Designing a minibinder against a Sphingomonas hemerythrin domain

A proline, its side chain closed into a ring, lies exposed on a helix of our target, a hemerythrin domain-containing protein from an unclassified Sphingomonas. Around it are leucines and an isoleucine, mixed with polar and charged residues. All the structures and binding outcomes here are computed predictions, not measurements.

The target sequence is: MSHHSLERLIGDHRRIVALATALADAAVDPHQRPHQLRDAVDGLLEAVIPHLANGDRDIYPRLLACNDDPDARAAHDAIRRFEGAAVDWLGYGAHWHEEAIMRDRAGFAEATAQLIDQLHARMRSENELLYPLALQASAIRLRA

The starting design, a minibinder of 71 residues, is: SPAYRKLLAELRELRAETRRRAEAIRAAGGSPAAKEALKKEVAKAYIDLQKKYPGQPSNIKTFLSILRLIE

Folding the sequences together gives this model.
Amino acid sequence: MSHHSLERLIGDHRRIVALATALADAAVDPHQRPHQLRDAVDGLLEAVIPHLANGDRDIYPRLLACNDDPDARAAHDAIRRFEGAAVDWLGYGAHWHEEAIMRDRAGFAEATAQLIDQLHARMRSENELLYPLALQASAIRLRA
Amino acid sequence: SPAYRKLLAELRELRAETRRRAEAIRAAGGSPAAKEALKKEVAKAYIDLQKKYPGQPSNIKTFLSILRLIE
């Protein structure tokens, strides 16, 4: 709990958005070479997987322990929707090695767009509800 | 958009009220418990504003800046 602050979580989101935007653009650019695409995937995975794992391990269980109002119920529903995201990103990283991208560029672009859309949905919910609620519940602190 | 302008106006009011209450807490001795209670009230107010103006930018940085007034 003391290891996660609202300041750091917002910083994570900014970094992830920048990397995800760059990857999404690169994935549909025919001039991007497969190794450049894989490098972009690696950069995004390095940011996303720890962020999702930290939320799932250290923040969301405390929100799930909250009860008795509509905000807690909305948080439970959102957390349930995000279940498995870290596993999905790990599977994505394991599948889309450089040669796989080369062999199926269109499938790569589609898988990338789908995961990035899901990631944006999670980060929006975190910004609008889950992180303010976590602060209210003392599950995170303002600063590190 | 008109909805976003209203959201920003309400966030400005939340900031002003939070500043006033934080200053009162500090003048009364800076109780950590009073500061924590105010942070929780601000978080609730922010969540309510997000629900009142759906589909607008989340303003999480504004929320952070308001909370820092309490420190």

That proline is the target's P132. The binder faces the site with its second helix (including positions 40 to 51), a loop (including 56 and 58), its third helix (including 60 to 68) and its terminal residue, E71. The target also has a residue 71, an aspartate. All changes are in the binder, and each is made on the running best and compared with it, beginning with the starting design.

What does K40R, one positive side chain for another in the second helix, do? It ranks worse. Lysine and arginine both lie against the target's Q136 and share a backbone hydrogen bond with it, so the contacts do not explain the drop.

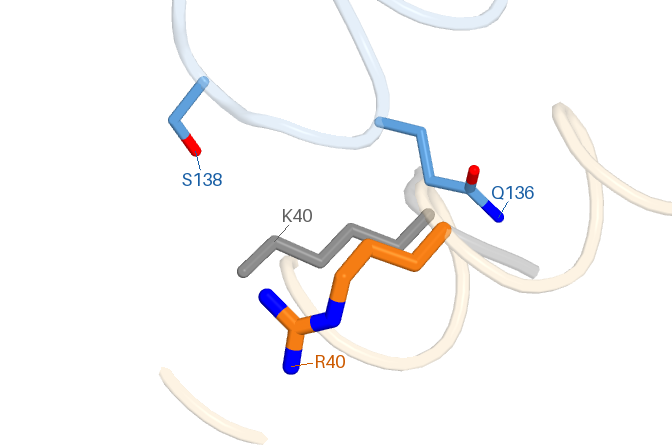
K40R near the target's Q136 and S138, with the old side chain gray, the new one orange and target residues blue. Throughout, dashed lines are the polar contacts of just the one model drawn; a bond that most other predictions lack is treated as absent in the text.

How does A43W/Q56H, changing the second helix and the loop together, fare? It is a far poorer predicted binder. A43 rests against the target's Q136, while Q56 only grazes the target's E128. The variant cannot be placed reliably, so its contacts are unknown. Tryptophan may be too large for the alanine's space, but the two changes cannot be separated here.

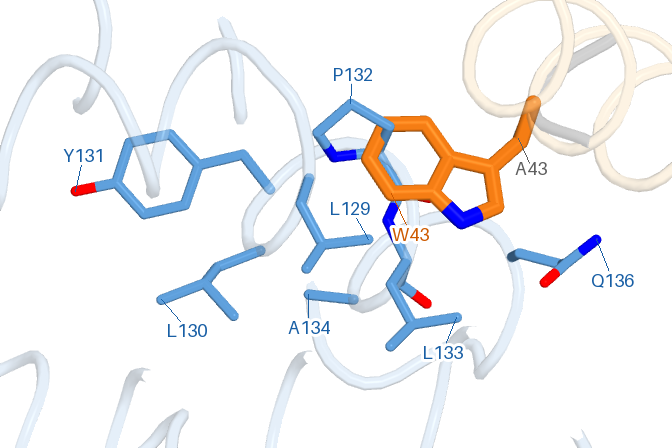
A43W, laid onto the earlier design's pose, near the target's P132, L133 and Q136.

What follows from I47V, which removes one carbon from a side chain in the second helix? Predicted binding is weaker. Valine still meets the target's P132 and L133, though it presumably covers them less fully. Elsewhere, the binder's K40 trades its hydrogen bond with the target's Q136 for one with S138, and the binder's Q56 gains a backbone hydrogen bond with the target's R124. The binder's L64 loses touch with the target's L142.

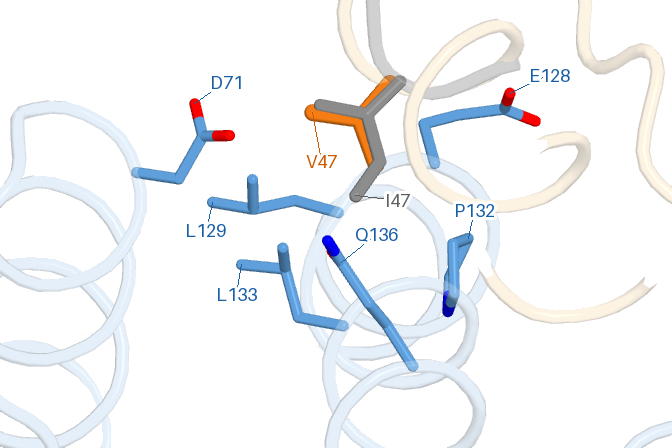
I47V beside the target's P132 and L133.

And E71A, at the end of the binder's chain? The predicted effect is negative. The glutamate lies along the target's L142 and forms a salt bridge with its R143. Alanine, short and uncharged, keeps no lasting contact, which probably accounts for the loss.

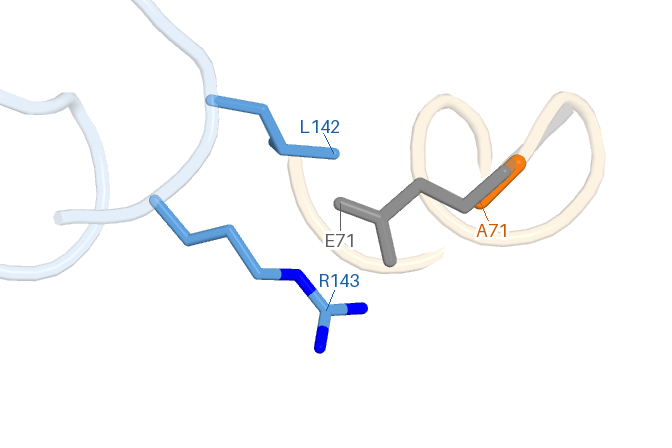
E71A with the target's L142 and R143.

What happens with A43Y alone? It ranks far worse. Alanine's methyl group sits against the target's Q136, whereas with tyrosine the model finds no trustworthy arrangement of the two proteins. A single change is enough here, which suggests that the helix comes too close to the target to admit a ring.

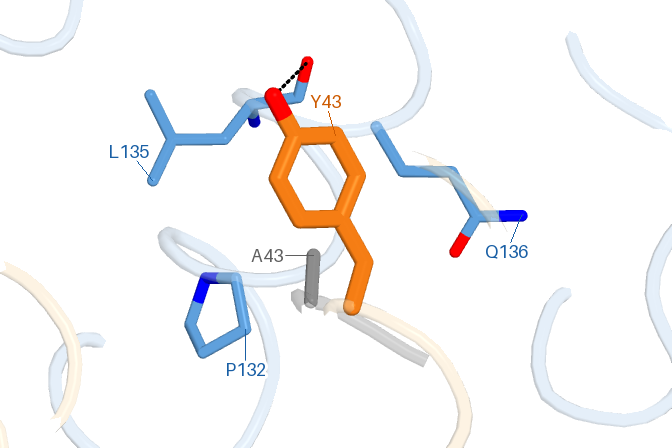
A43Y near the target's P132, L135 and Q136.

How does the loop take S58H? Predicted binding is much weaker. The small serine nestles against the target's N127, and with histidine the binding geometry becomes uncertain. The ring may crowd that spot or disturb the shape of the loop.

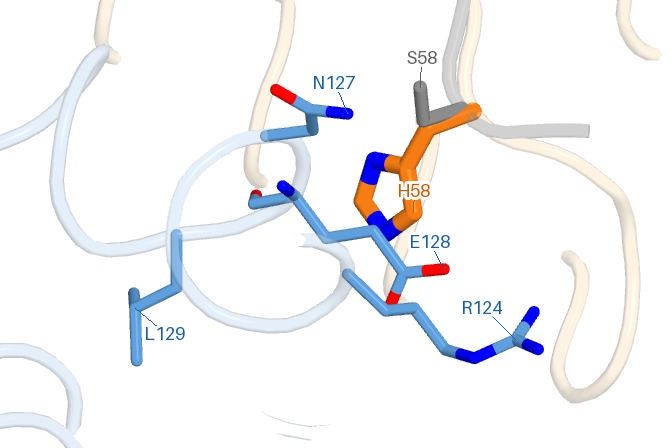
S58H, superimposed on the earlier design's pose, near the target's N127 and E128.

What about K40I/A43L, two hydrophobic replacements in the second helix? This is a much poorer predicted binder. Both original residues touch the target's Q136, and the variant has no dependable placement. Crowding at 43 would fit the tyrosine result, although the loss of the lysine may also contribute.

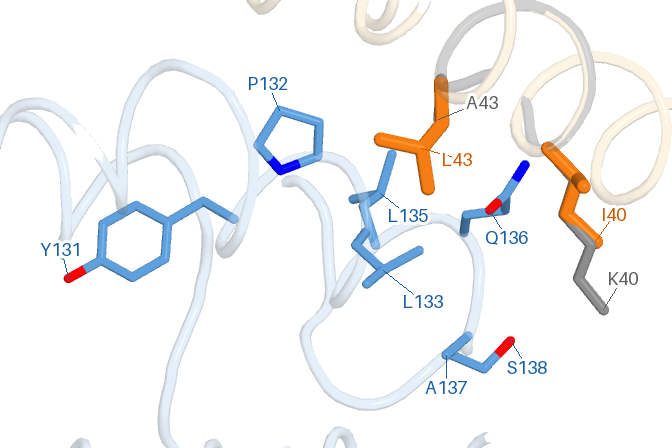
K40I/A43L, laid onto the earlier design's pose, near the target's P132, Q136 and S138.

In the third helix, what does L67F do? The predicted effect is strongly negative. Leucine fits against the target's L135 and L142, but the phenylalanine variant yields no convincing complex. Both side chains are hydrophobic, so the likely problem is shape: a broad, rigid ring cannot always take the place of a branched chain.

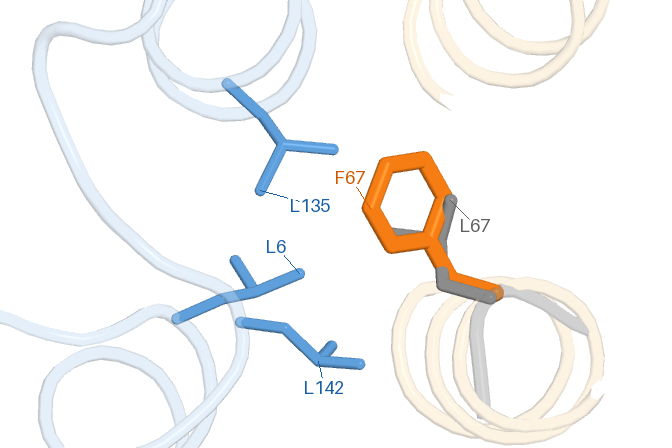
L67F, overlaid on the earlier design's pose, with the target's L6, L135 and L142.

Suppose the loop carries S58D instead? The design ranks better and becomes the running best. Aspartate keeps serine's contact with the target's N127 and also reaches its E128. A negative charge near a glutamate is hardly an obvious gain, but aspartate is compact and accepts hydrogen bonds well, which may suit the amide of N127.

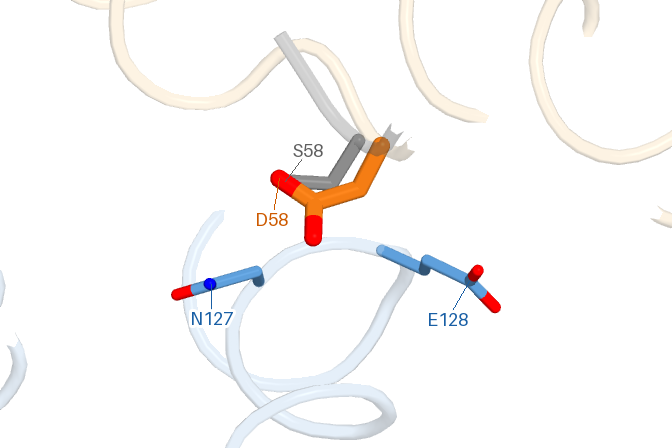
S58D beside the target's N127 and E128.

With D58 in place, what does the charge reversal E71R bring? Predicted binding is weaker. In the running best, the glutamate leans on the target's L142. Arginine settles on no target residue, perhaps because the target's R143 repels it. The binder's F63 picks up a contact with the target's L135, apparently too little to compensate.

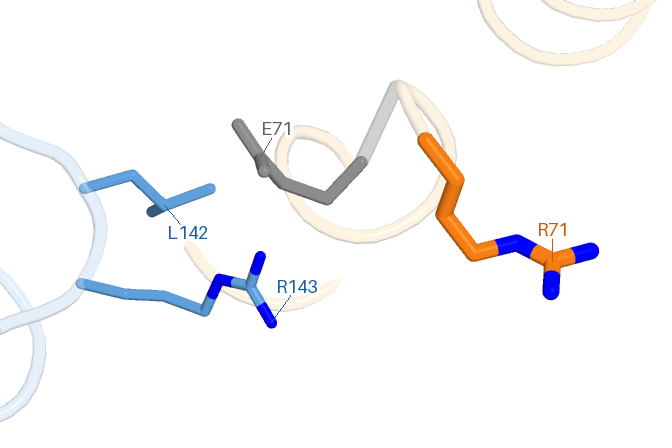
E71R with the target's L142 and R143.

How does D58N, which keeps the size and removes the charge, compare? It ranks worse. Asparagine still touches the target's N127 but no longer its E128. The binder's Y46 loses a hydrogen bond to the backbone of the target's N127, while the binder's F63 again reaches the target's L135. Since the two side chains are so alike in shape, the carboxylate itself seems to matter.

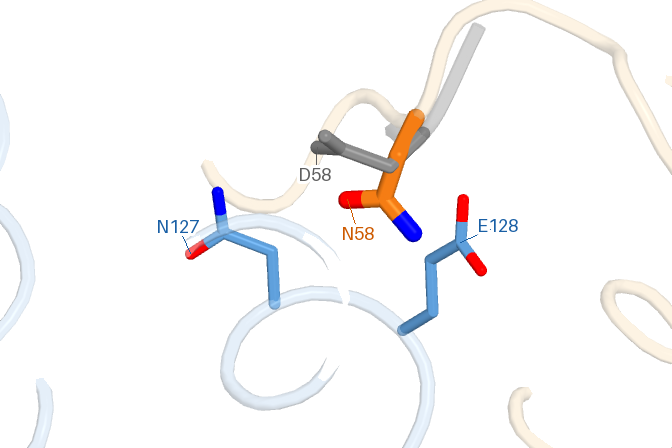
D58N beside the target's N127 and E128.

What comes of I47N, a polar side chain of similar size? It is a far poorer predicted binder. Isoleucine covers the target's P132 and L133, and with asparagine the model is unsure where the binder sits. That nonpolar surface offers an amide little in return for shedding its water. Together with valine, this suggests that 47 needs both hydrophobicity and enough bulk.

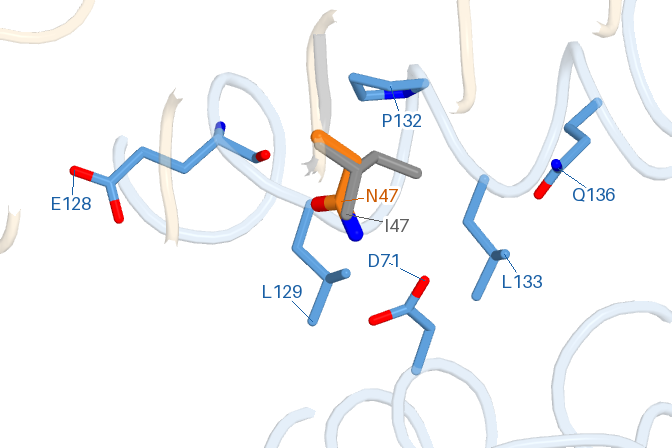
I47N, laid onto the earlier design's pose, near the target's P132 and L133.

What of Q50M/Q56M, in the second helix and the loop? Predicted binding is much stronger, and this design takes over as the running best. M50 lies against the target's E128, as the glutamine did. Q56 only brushed that residue, whereas M56 makes a backbone hydrogen bond with the target's R124. The binder's Y46 gives up its hydrogen bond to the target's N127 backbone, so that bond appears dispensable. Methionine may suit the nonpolar stems of charged side chains, but the contacts hardly explain so large a gain, and neither change can be credited alone.

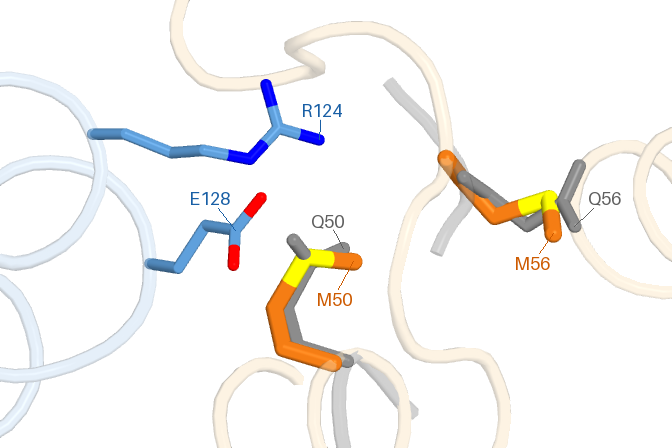
Q50M/Q56M with the target's R124 and E128.

On this background, how does A43N fare? It ranks far worse. In place of alanine's contact with the target's Q136, asparagine forms a hydrogen bond to the backbone of the target's P132. Meanwhile the binder's K40 stops lying against the target's Q136, and the binder's L67 parts from the target's L135. Even this modest side chain seems to wedge the surfaces apart, at a cost that the new bond does not repay.

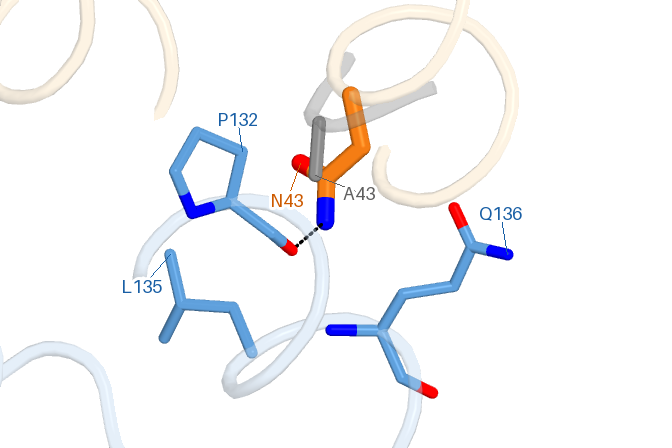
A43N near the target's P132, L135 and Q136.

What does K61D, a charge reversal in the third helix, do? The predicted effect is positive, so the change joins the running best. Lysine lies against the target's R14, putting like charges side by side. Aspartate forms a salt bridge with that arginine, and turning repulsion into attraction is the likely source of the gain.

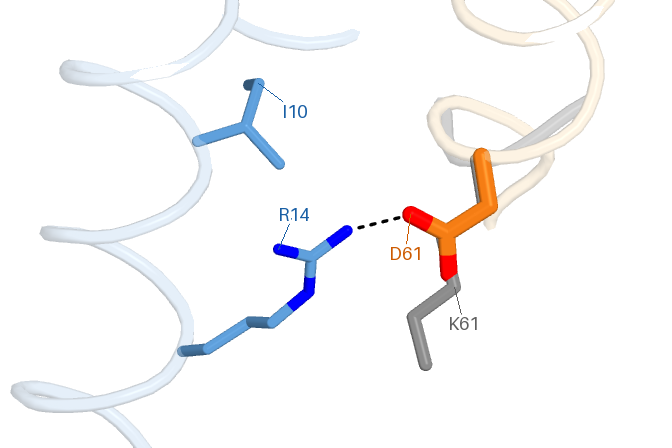
K61D with the target's I10 and R14.

And K51I, late in the second helix? This design is a poorer predicted binder. Lysine makes a salt bridge with the target's D71, which isoleucine scarcely reaches. An acidic partner has little use for a hydrocarbon side chain, so the missing charge pair probably explains the result.

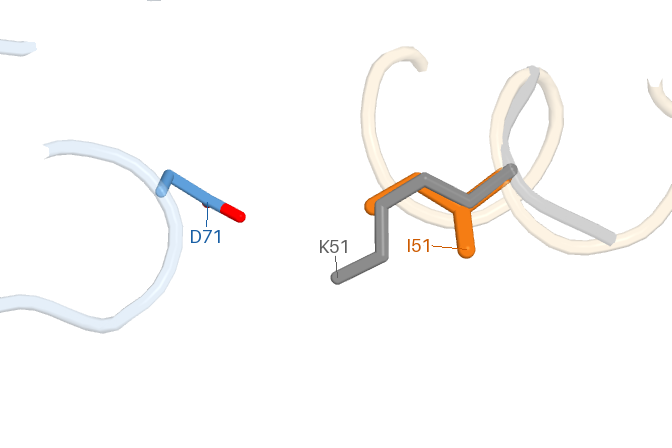
K51I near the target's D71.

How does I60Y/E71D, in the third helix and at the chain's end, compare? Predicted binding is weaker. Isoleucine touches the target's I10 and N127, and tyrosine leaves both for the target's R14. The binder's new aspartate keeps the contact with the target's L142 and adds a salt bridge with its R143. The binder's D58 also ends up close to the like charge of the target's E128. The tyrosine looks the likelier cause, but this pair cannot settle it.

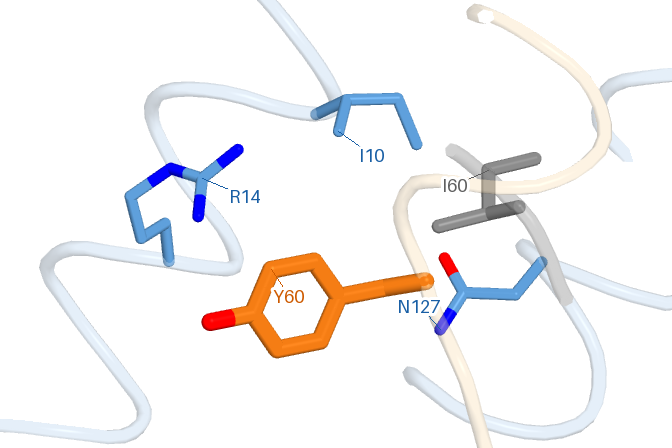
The I60Y change of this pair, with the target's I10, R14 and N127.

What happens with K44R in the second helix? It ranks about the same, and the running best keeps its lysine. Arginine retains the salt bridge with the target's D71, adds one with its D69, and both touches and hydrogen-bonds to its Q136. Polar contacts compete with water, which may be why a richer network brings no clear advantage.

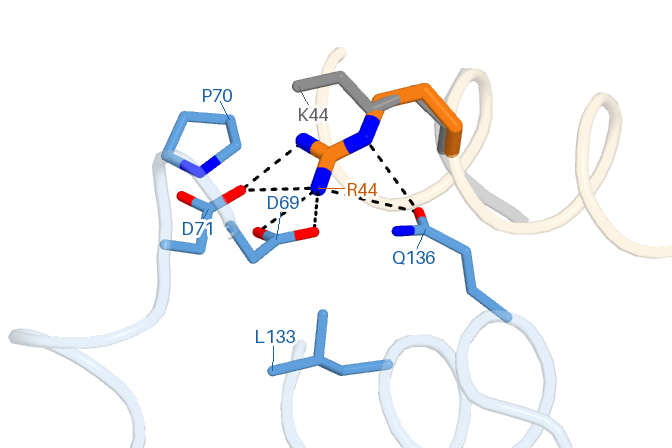
K44R among the target's D69, D71 and Q136.

What does I60W do on its own? The predicted effect is negative. Tryptophan keeps isoleucine's contact with the target's N127 and spreads onto its H13, V17 and M123, but it abandons the target's I10. The binder's D58 also loses its hydrogen bond to the target's N127. Both rings tried at 60 move off I10, suggesting that a close fit there is worth more than a wider reach.

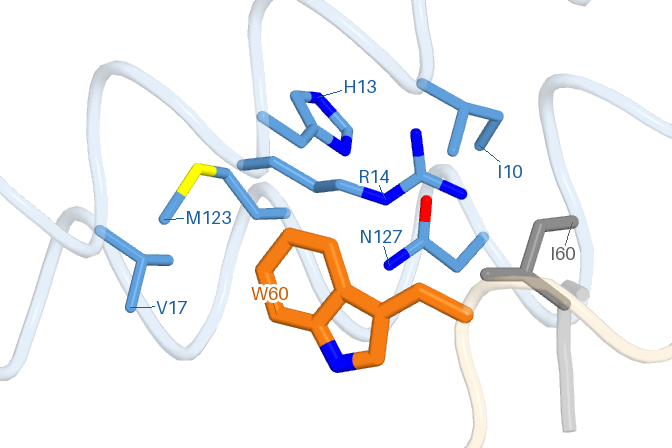
I60W among the target's I10, H13, V17, M123 and N127.

The best design overall is therefore Q50M/Q56M/S58D/K61D. It ranks far better than the starting design, and its interface is predicted with confidence.

Its sequence is: SPAYRKLLAELRELRAETRRRAEAIRAAGGSPAAKEALKKEVAKAYIDLMKKYPGMPDNIDTFLSILRLIE

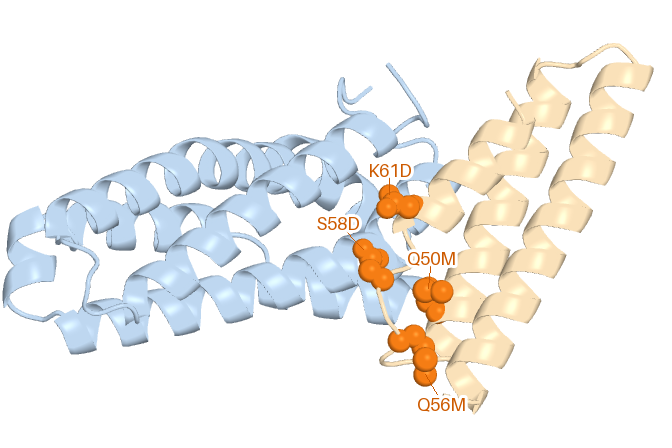
The whole final complex, with the target pale blue, the binder pale orange and the side chains that differ from the start as orange spheres.

So what does this target want from a binder? The predictions favor a closely fitted hydrophobic core: I47 over the target's P132 and L133, I60 against its I10, and L67 against its L135 and L142. The binder's Y46, F63 and L64 complete that surface around the target's P132, L6 and I10, though they were never varied. Position 43 does best as alanine. Around the loop, the predictions favor aspartate at 58, hydrogen-bonded to the target's N127, and methionines at 50 and 56, tested only as a pair.

At the rim, they favor complementary charge: aspartate at 61 for the target's R14, and lysine at 51 with lysine or arginine at 44 for the target's D71. Lysine is preferred at 40, beside the target's Q136 and S138, and glutamate at 71, beside its L142 and R143. They disfavor anything tried that is larger than alanine at 43, a smaller or polar residue at 47, rings at 58, 60 or 67, and the removal of a well-matched charge.